The target is an archaeal Roadblock/LAMTOR2 domain-containing protein. Its binding site combines an exposed strand edge with the neighboring helices, and the binder is a 66-residue miniprotein.

Target sequence: MSVSSRLADDLFALDDRVRYVAVLDRNHKLVESRMRSSVMSLTPGEYDRKFMGSVPPLVLDTVSQLEAQCGPVSHISIQYQRVDLVFFPYNNQILALSLEPGPLEPILRKLKDKFGLKIHL

Starting binder: GKYLEIIIDLDYIRFEIRLSNFFDKKDLKKIKKKLAPRAETIAEAIKEEFGLDEDVPAEIRVEIKN

Predicted starting complex, target first:
Amino acid sequence: MSVSSRLADDLFALDDRVRYVAVLDRNHKLVESRMRSSVMSLTPGEYDRKFMGSVPPLVLDTVSQLEAQCGPVSHISIQYQRVDLVFFPYNNQILALSLEPGPLEPILRKLKDKFGLKIHL
Amino acid sequence: GKYLEIIIDLDYIRFEIRLSNFFDKKDLKKIKKKLAPRAETIAEAIKEEFGLDEDVPAEIRVEIKN
């Protein structure tokens, strides 16, 4: 089992609200994307790839120009329609999650605790 | 610990960007002034990606939270 497959399995096991996992490399290319097998996509695969491949890198690049004054980005969350999205830097990659709507803080705490991520809570 | 959060509201979409470090409240006005043009850039990019009209207003807030 590849490292990417194990990571996605771990994220799906983290919380039932996790619907979709994406990993982008340092060149902002989508190198992994998996939908939870029991979930019908609310955003067709075209939207998932386009959105995850362009918006998170743009946001991180734009905000990273403020790191000297504001520190690094902890995470970015997006609420739209019936889906919440979270993405954050991880090992020179960008990890993105699609979630059922709900309180974000419990998910962020699980991510921080389980994976040792530098997420500001 | 305290953190800075940028909130961008566009029609049916809300973006929240959390920054990790403590900020001195006396610097907040200066930091907000530097953040505004960047938040506008992000809002315009979001409009393009989600197919929103350029006329859709973007409500941008910068908050210190605990």
């Amino acid at each position: 089992m590849s490292v990417s497959s194990r990571l996605a399995d771990d994220l799906f096991a983290l919380d039932d609200r996790v619907r979709y996992v994406a990993v982008l490399d340092r060149n902002h290319k989508l190198v992994e994307s998996r939908m939870r097998s029991s979930v019908m996509s609310l955003t067709p695969g075209e939207y998932d790839r386009k959105f995850m491949g362009s918006v998170p890198p743009l946001v991180l690049d734009t905000v990273s120009q403020l790191e000297a004054q504001c520190g690094p980005v902890s995470h970015i969350s997006i609420q739209y329609q019936r889906v919440d999205l979270v993405f954050f830097p991880y090992n020179n990659q960008i990890l993105a999650l699609s979630l059922e709507p709900g309180p974000l803080e419990p998910i962020l705490r699980k991510l921080k605790d389980k994976f040792g991520l530098k997420i500001h809570l | 610990g305290k953190y800075l959060e940028i909130i961008i509201d566009l029609d049916y979409i809300r973006f929240e960007i959390r920054l990790s470090n403590f900020f001195d409240k006396k610097d907040l006005k200066k930091i907000k002034k530097k953040l505004a043009p960047r938040a506008e850039t992000i809002a315009e990019a979001i409009k393009e990606e989600f197919g929103l009209d350029e006329d859709v207003p973007a409500e941008i807030r910068v908050e210190i939270k605990n």

The binder's second strand pairs with the target's strand at Ser74 to Gln79, while its helix lies along the target's helical stretch from Ser54 to Cys70. Below, residues numbered up to 50 are the binder's, and higher numbers are the target's. All structures and binding effects come from computed models rather than measurement.

We begin with isoleucine 17 to valine and leucine 19 to proline. Ile17 contacts the target's Val59, Val63 and Ile76, and Leu19 contacts Cys70 and Val73. This variant is one to drop, as it is predicted to bind worse. No reliable placement emerges. Valine shortens a hydrophobic contact and proline tends to disrupt strands, so either could be responsible.

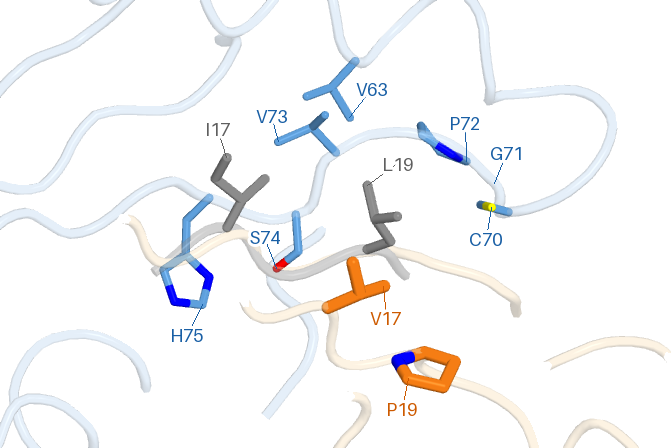
Valine 17 and proline 19, overlaid on the earlier pose near Val63, Cys70 and Val73, with old side chains gray, new ones orange and target residues blue. Each close-up shows one of several predicted models, with close polar atoms joined by dashes; the text counts only contacts that most of the models share.

Next come leucine 19 to asparagine and asparagine 21 to alanine. Leu19 rests against Cys70 and Val73, while Asn21 touches Gly71 and shares a backbone hydrogen bond with Cys70. Basically, the pair pushes predicted binding downward. The pose is uncertain, but a polar amide probably suits Leu19's nonpolar surroundings poorly.

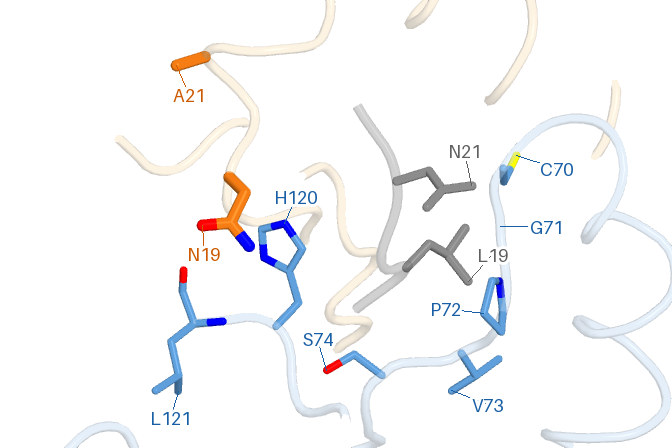
Asparagine 19 and alanine 21, overlaid on the earlier pose near Cys70, Gly71 and Val73.

Consider leucine 4 to glutamine with phenylalanine 15 to arginine. Leu4 grazes the target's Cys70, and Phe15 lies against Val55 and Ile78. The modelled association is strongly disfavored relative to the starting design, with no dependable pose. Burying a charge among nonpolar side chains is a likely cost, and Gln4 may also weaken the binder's core.

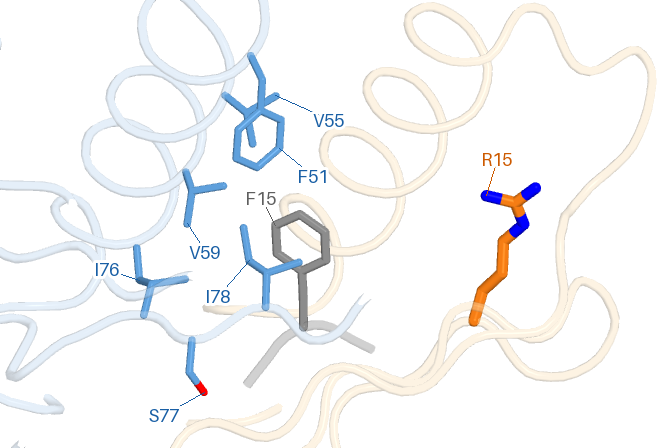
Arginine 15, overlaid on the earlier pose near Val55, Val59 and Ile78.

Now take leucine 19 to methionine and lysine 34 to glutamate. Leu19 meets Cys70 and Val73, and Lys34 meets Gln69. The substitutions enhance predicted affinity, and both are carried forward. Met19 keeps leucine's partners and adds Leu66 and Glu67, while Glu34 only brushes Gln69. Methionine's flexible reach may fill this recess better, though the two effects are not separated.

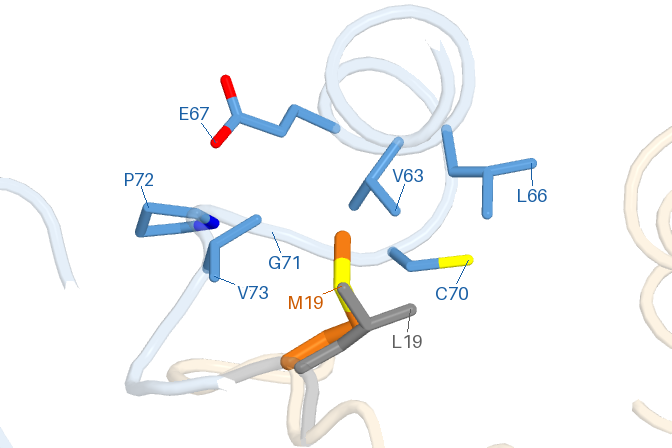
Methionine 19 among the target's Leu66, Glu67, Cys70 and Val73.

The next variant combines methionine 19 to arginine with arginine 38 to serine. Met19 occupies that recess, while Arg38 hydrogen-bonds to Gln65 and leans on Leu66. We drop it, since it is predicted to bind far worse than the best design so far. The model cannot place it reliably. Plausibly the recess resists a charge, and serine is too short to cover Leu66.

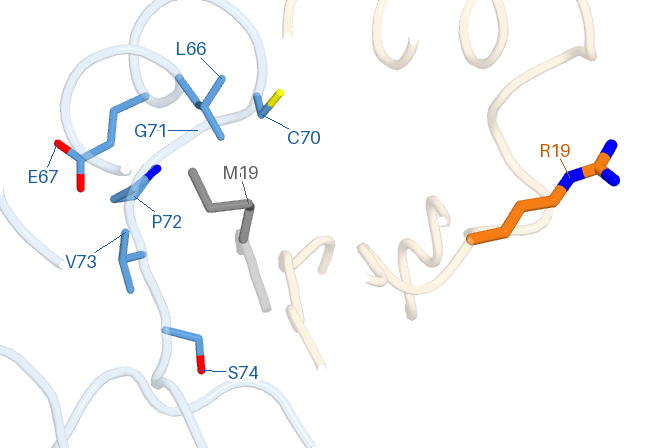
Arginine 19, overlaid on the earlier pose near Leu66, Glu67, Cys70 and Val73.

Then come isoleucine 6 to tyrosine and phenylalanine 15 to tyrosine. Ile6 scarcely reaches the target's Leu66, while Phe15 contacts Val55, Val59 and Ile78. Together they push predicted binding sharply downward. With the pose unresolved, contacts cannot explain the loss, though a bulky ring at position 6 might crowd the binder's interior.

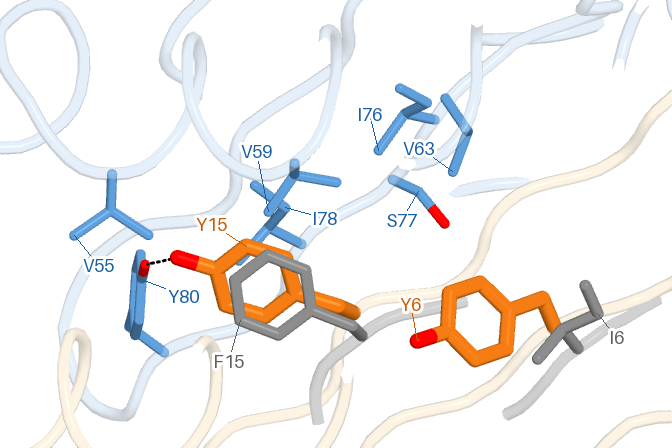
Tyrosines 6 and 15, with the target's Val55, Val59, Val63 and Ile78.

Phenylalanine 15 to tyrosine returns, now with phenylalanine 50 to histidine. Phe15 has the same partners, and Phe50 touches Phe51, Val55 and Tyr80. The predicted association is favored over the best design so far, and both mutations stay. Tyr15 retains Val59 and Ile78, and His50 retains only Tyr80, so these contacts do not explain the gain. Tyr15 is evidently acceptable here, which casts suspicion on Tyr6 in the previous variant.

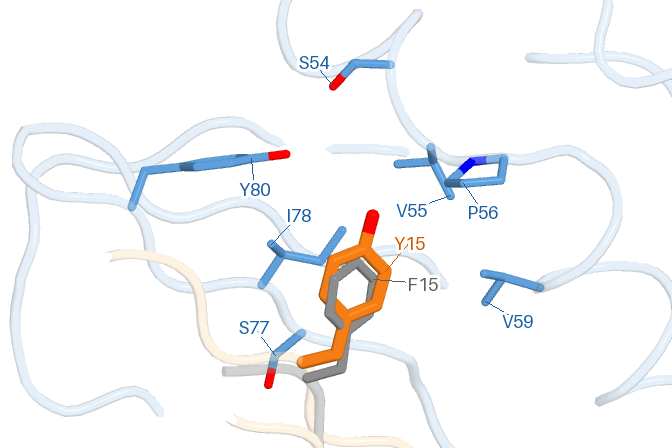
Tyrosine 15 near the target's Val55, Val59, Ile78 and Tyr80.

We turn to isoleucine 17 to lysine and serine 20 to glycine. Ile17 sits against Val63 and Ile76, while Ser20 hydrogen-bonds to the backbone of Pro72 and touches His120. The substitutions greatly reduce predicted affinity, leaving no trustworthy pose. Lysine would bring charge into a hydrophobic patch, and glycine may loosen the strand's end.

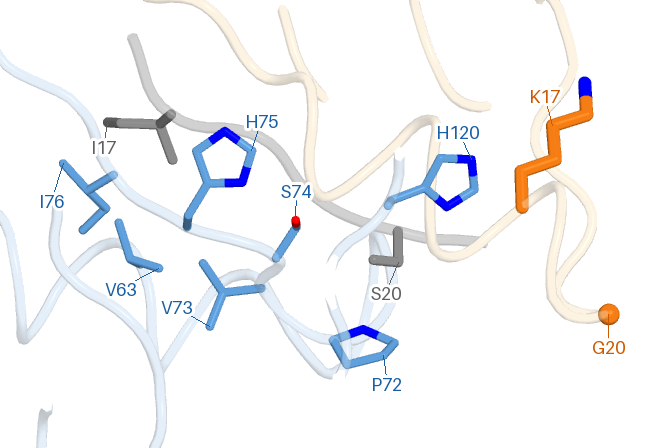
Lysine 17 and glycine 20, overlaid on the earlier pose near Val63, Pro72, Ile76 and His120.

Another variant pairs leucine 4 to lysine with histidine 50 to glutamine. Leu4 now contacts the target's Cys70, and His50 contacts Tyr80. This one is dropped, with much poorer binding predicted and its placement unclear. Both polar replacements of Leu4 accompany large losses, suggesting a nonpolar role, although losing the ring beside Tyr80 could also matter.

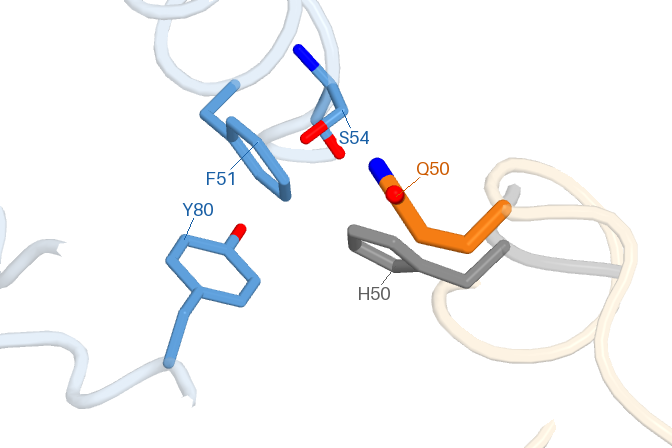
Glutamine 50, overlaid on the earlier pose near Phe51, Ser54 and Tyr80.

Next are isoleucine 17 to phenylalanine and asparagine 21 to tyrosine. Ile17 contacts Val63 and Ile76, while Asn21 only skims Cys70 and His120. The net effect is to push predicted binding downward. Phe17 adds Val59 and Tyr21 makes a backbone hydrogen bond with Cys70, but the binder's Gly1 loses its bond to His120 and Arg18 its packing against Ser74. The larger rings may shift the fit.

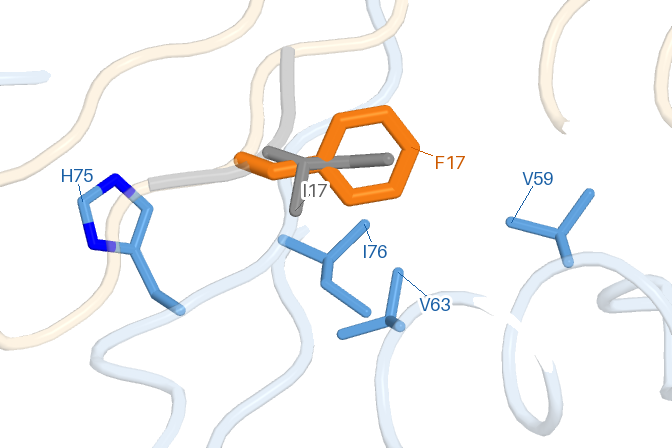
Phenylalanine 17 beside the target's Val59, Val63 and Ile76.

Consider arginine 14 to glutamate and glutamate 16 to aspartate. The old residues pair through their backbones with Gln79 and Ser77, respectively, and Arg14 also lies against Gln79. The modelled association is on par with the best design so far, which stands. Both backbone pairings survive, probably explaining why these side chains can change.

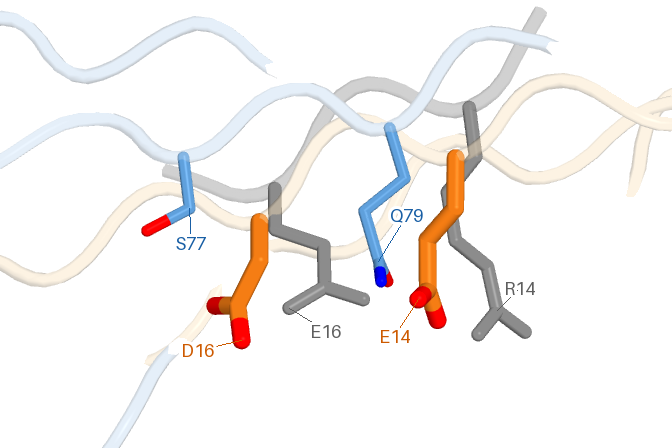
Glutamate 14 and aspartate 16 opposite the target's Gln79 and Ser77.

Now take arginine 18 to tyrosine and serine 20 to aspartate. Arg18 pairs with Ser74 and His75, Ser20 pairs with Pro72, and both touch His120. The substitutions enhance predicted affinity and are carried forward. The backbone pairing holds, Tyr18 rests on His75, and Asp20 hydrogen-bonds to His120. Elsewhere, the binder's Tyr15 gains a hydrogen bond to Tyr80. A carboxylate is a good partner for histidine, but the credit may be shared.

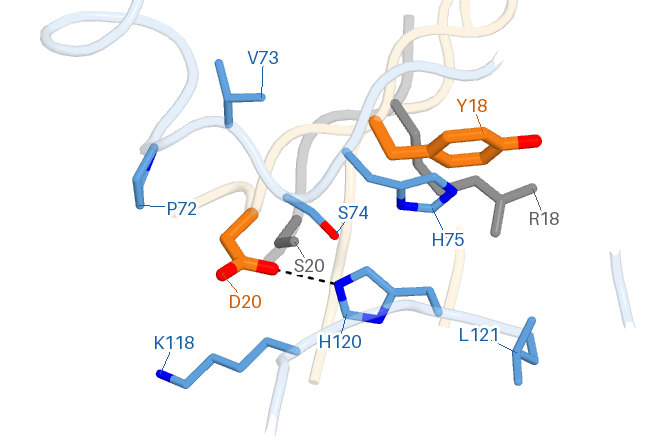
Tyrosine 18 and aspartate 20 near the target's Pro72, Ser74, His75 and His120.

We move to tyrosine 15 to isoleucine and asparagine 21 to leucine. Tyr15 contacts Val55, Val59, Ile78 and Tyr80, while Asn21 grazes Cys70. The prediction is no gain, no loss, and neither mutation is kept. Ile15 holds Val59 and Ile78, and Leu21 settles against Cys70. Hydrophobic coverage may matter more at position 15 than the bond to Tyr80, unless Leu21 is compensating.

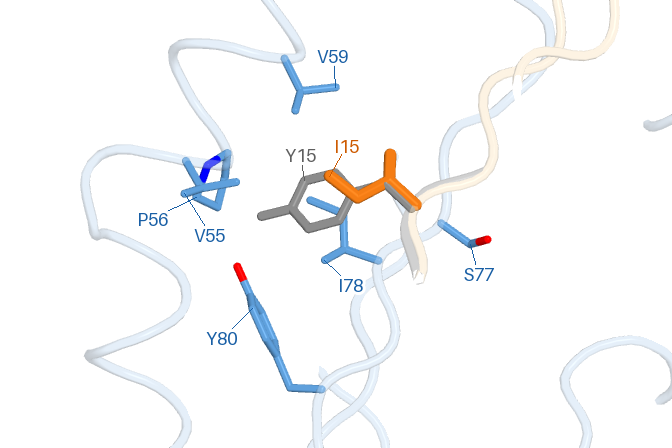
Isoleucine 15 near the target's Val59, Ile78 and Tyr80.

Then come isoleucine 13 to leucine and methionine 19 to tyrosine. Ile13 touches Tyr80, and Met19 now spans Val63, Leu66, Glu67, Cys70 and Val73. Basically, predicted binding goes nowhere, so the design is unchanged. Leu13 keeps Tyr80, while Tyr19 adds Gly71 and a hydrogen bond to Val63's backbone. The recess seems to accept a ring, but Tyr15's lost contacts with Val55 and Tyr80 may offset any benefit.

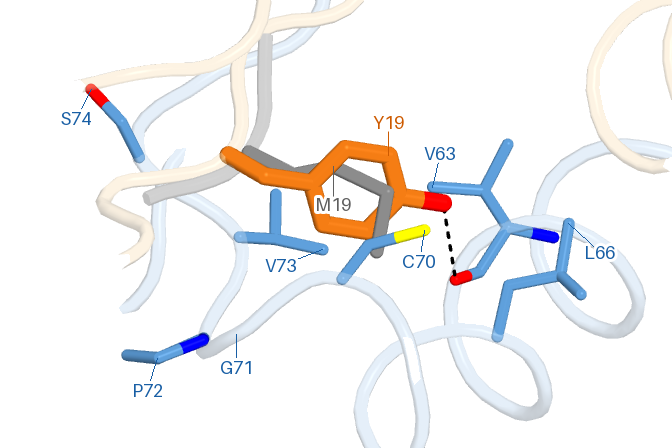
Tyrosine 19 among the target's Val63, Leu66, Cys70 and Val73.

Next we have aspartate 20 to isoleucine and arginine 38 to glutamine. Asp20 pairs with Pro72 and hydrogen-bonds to His120, while Arg38 lies across Thr62 and Leu66. The predicted association is strongly disfavored relative to the best design so far. Ile20 keeps Pro72 and reaches Lys118 but loses the His120 bond. Gln38 keeps Leu66 and bonds to Gln65 but gives up Thr62. Either loss could contribute.

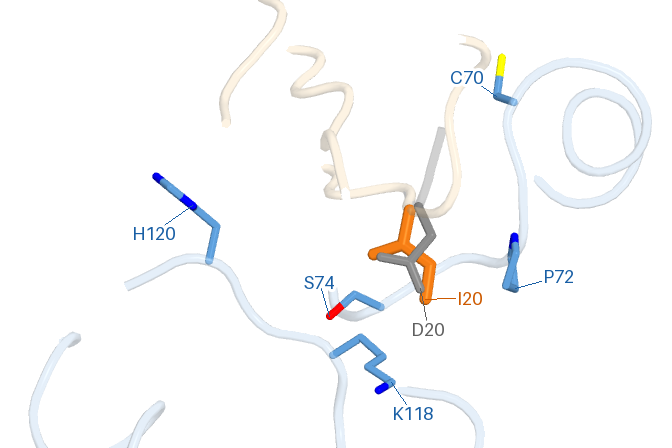
Isoleucine 20 near the target's Pro72, Lys118 and His120.

Now consider arginine 38 to glutamate and alanine 45 to isoleucine. Arg38 covers Thr62 and Leu66, and Ala45 lies just within reach of Val55 and Leu58. The substitutions sharply reduce predicted affinity. Glu38 retains only Leu66, Ile45 meets Leu58, and Tyr15 loses Val55, Val59 and its bond to Tyr80. Arginine's length or charge may be needed, or Ile45 may wedge the helices apart.

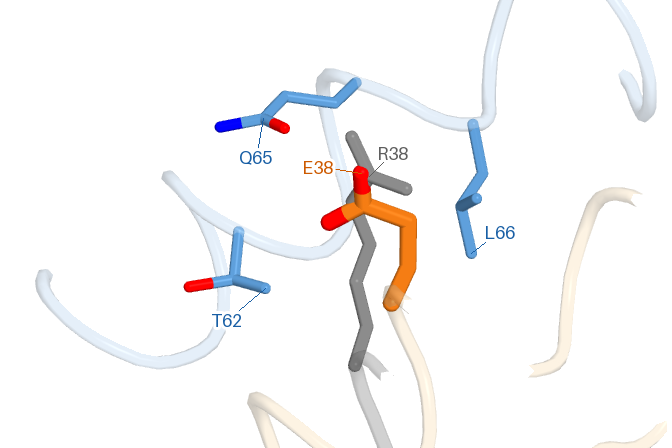
Glutamate 38 beside the target's Thr62, Gln65 and Leu66.

The best design overall carries Tyr15, Tyr18, Met19, Asp20, Glu34 and His50. Its interface is modelled with confidence, and it is predicted to bind far better than the start.

Final binder: GKYLEIIIDLDYIRYEIYMDNFFDKKDLKKIKKELAPRAETIAEAIKEEHGLDEDVPAEIRVEIKN

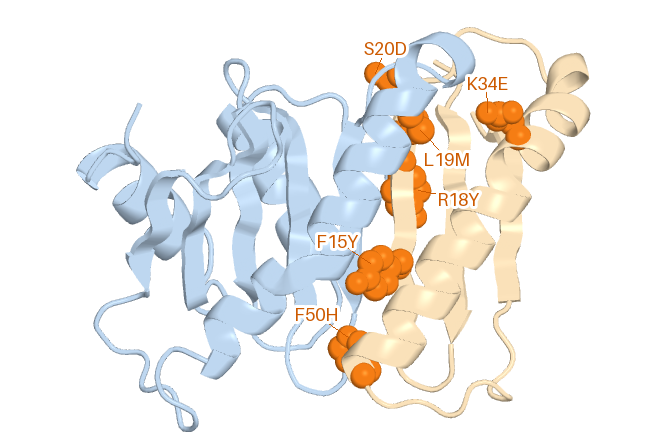
The final complex, with the target pale blue, the binder pale orange and the changed side chains as orange spheres.

Since every variant changes two residues, lessons about single positions remain inferences. The predictions favor a binder strand that pairs with the target from Pro72 to Gln79 and turns largely nonpolar side chains toward its helices. That means tyrosine or another sizable hydrophobic residue at 15 against Val59 and Ile78, isoleucine at 17 against Ile76, and methionine or tyrosine at 19 between Leu66 and Val73. Positions 14 and 16 appear to contribute mainly backbone.

Around this core, the predictions favor tyrosine at 18 on His75, aspartate at 20 beside His120, histidine at 50 by Tyr80 and leucine at 4 near Cys70. They also favor arginine at 38 over Thr62 and Leu66, since every variant replacing it fares far worse. They argue against charge at 4, 15, 17 or 19, proline or asparagine at 19, and added bulk at 6, 17 or 45.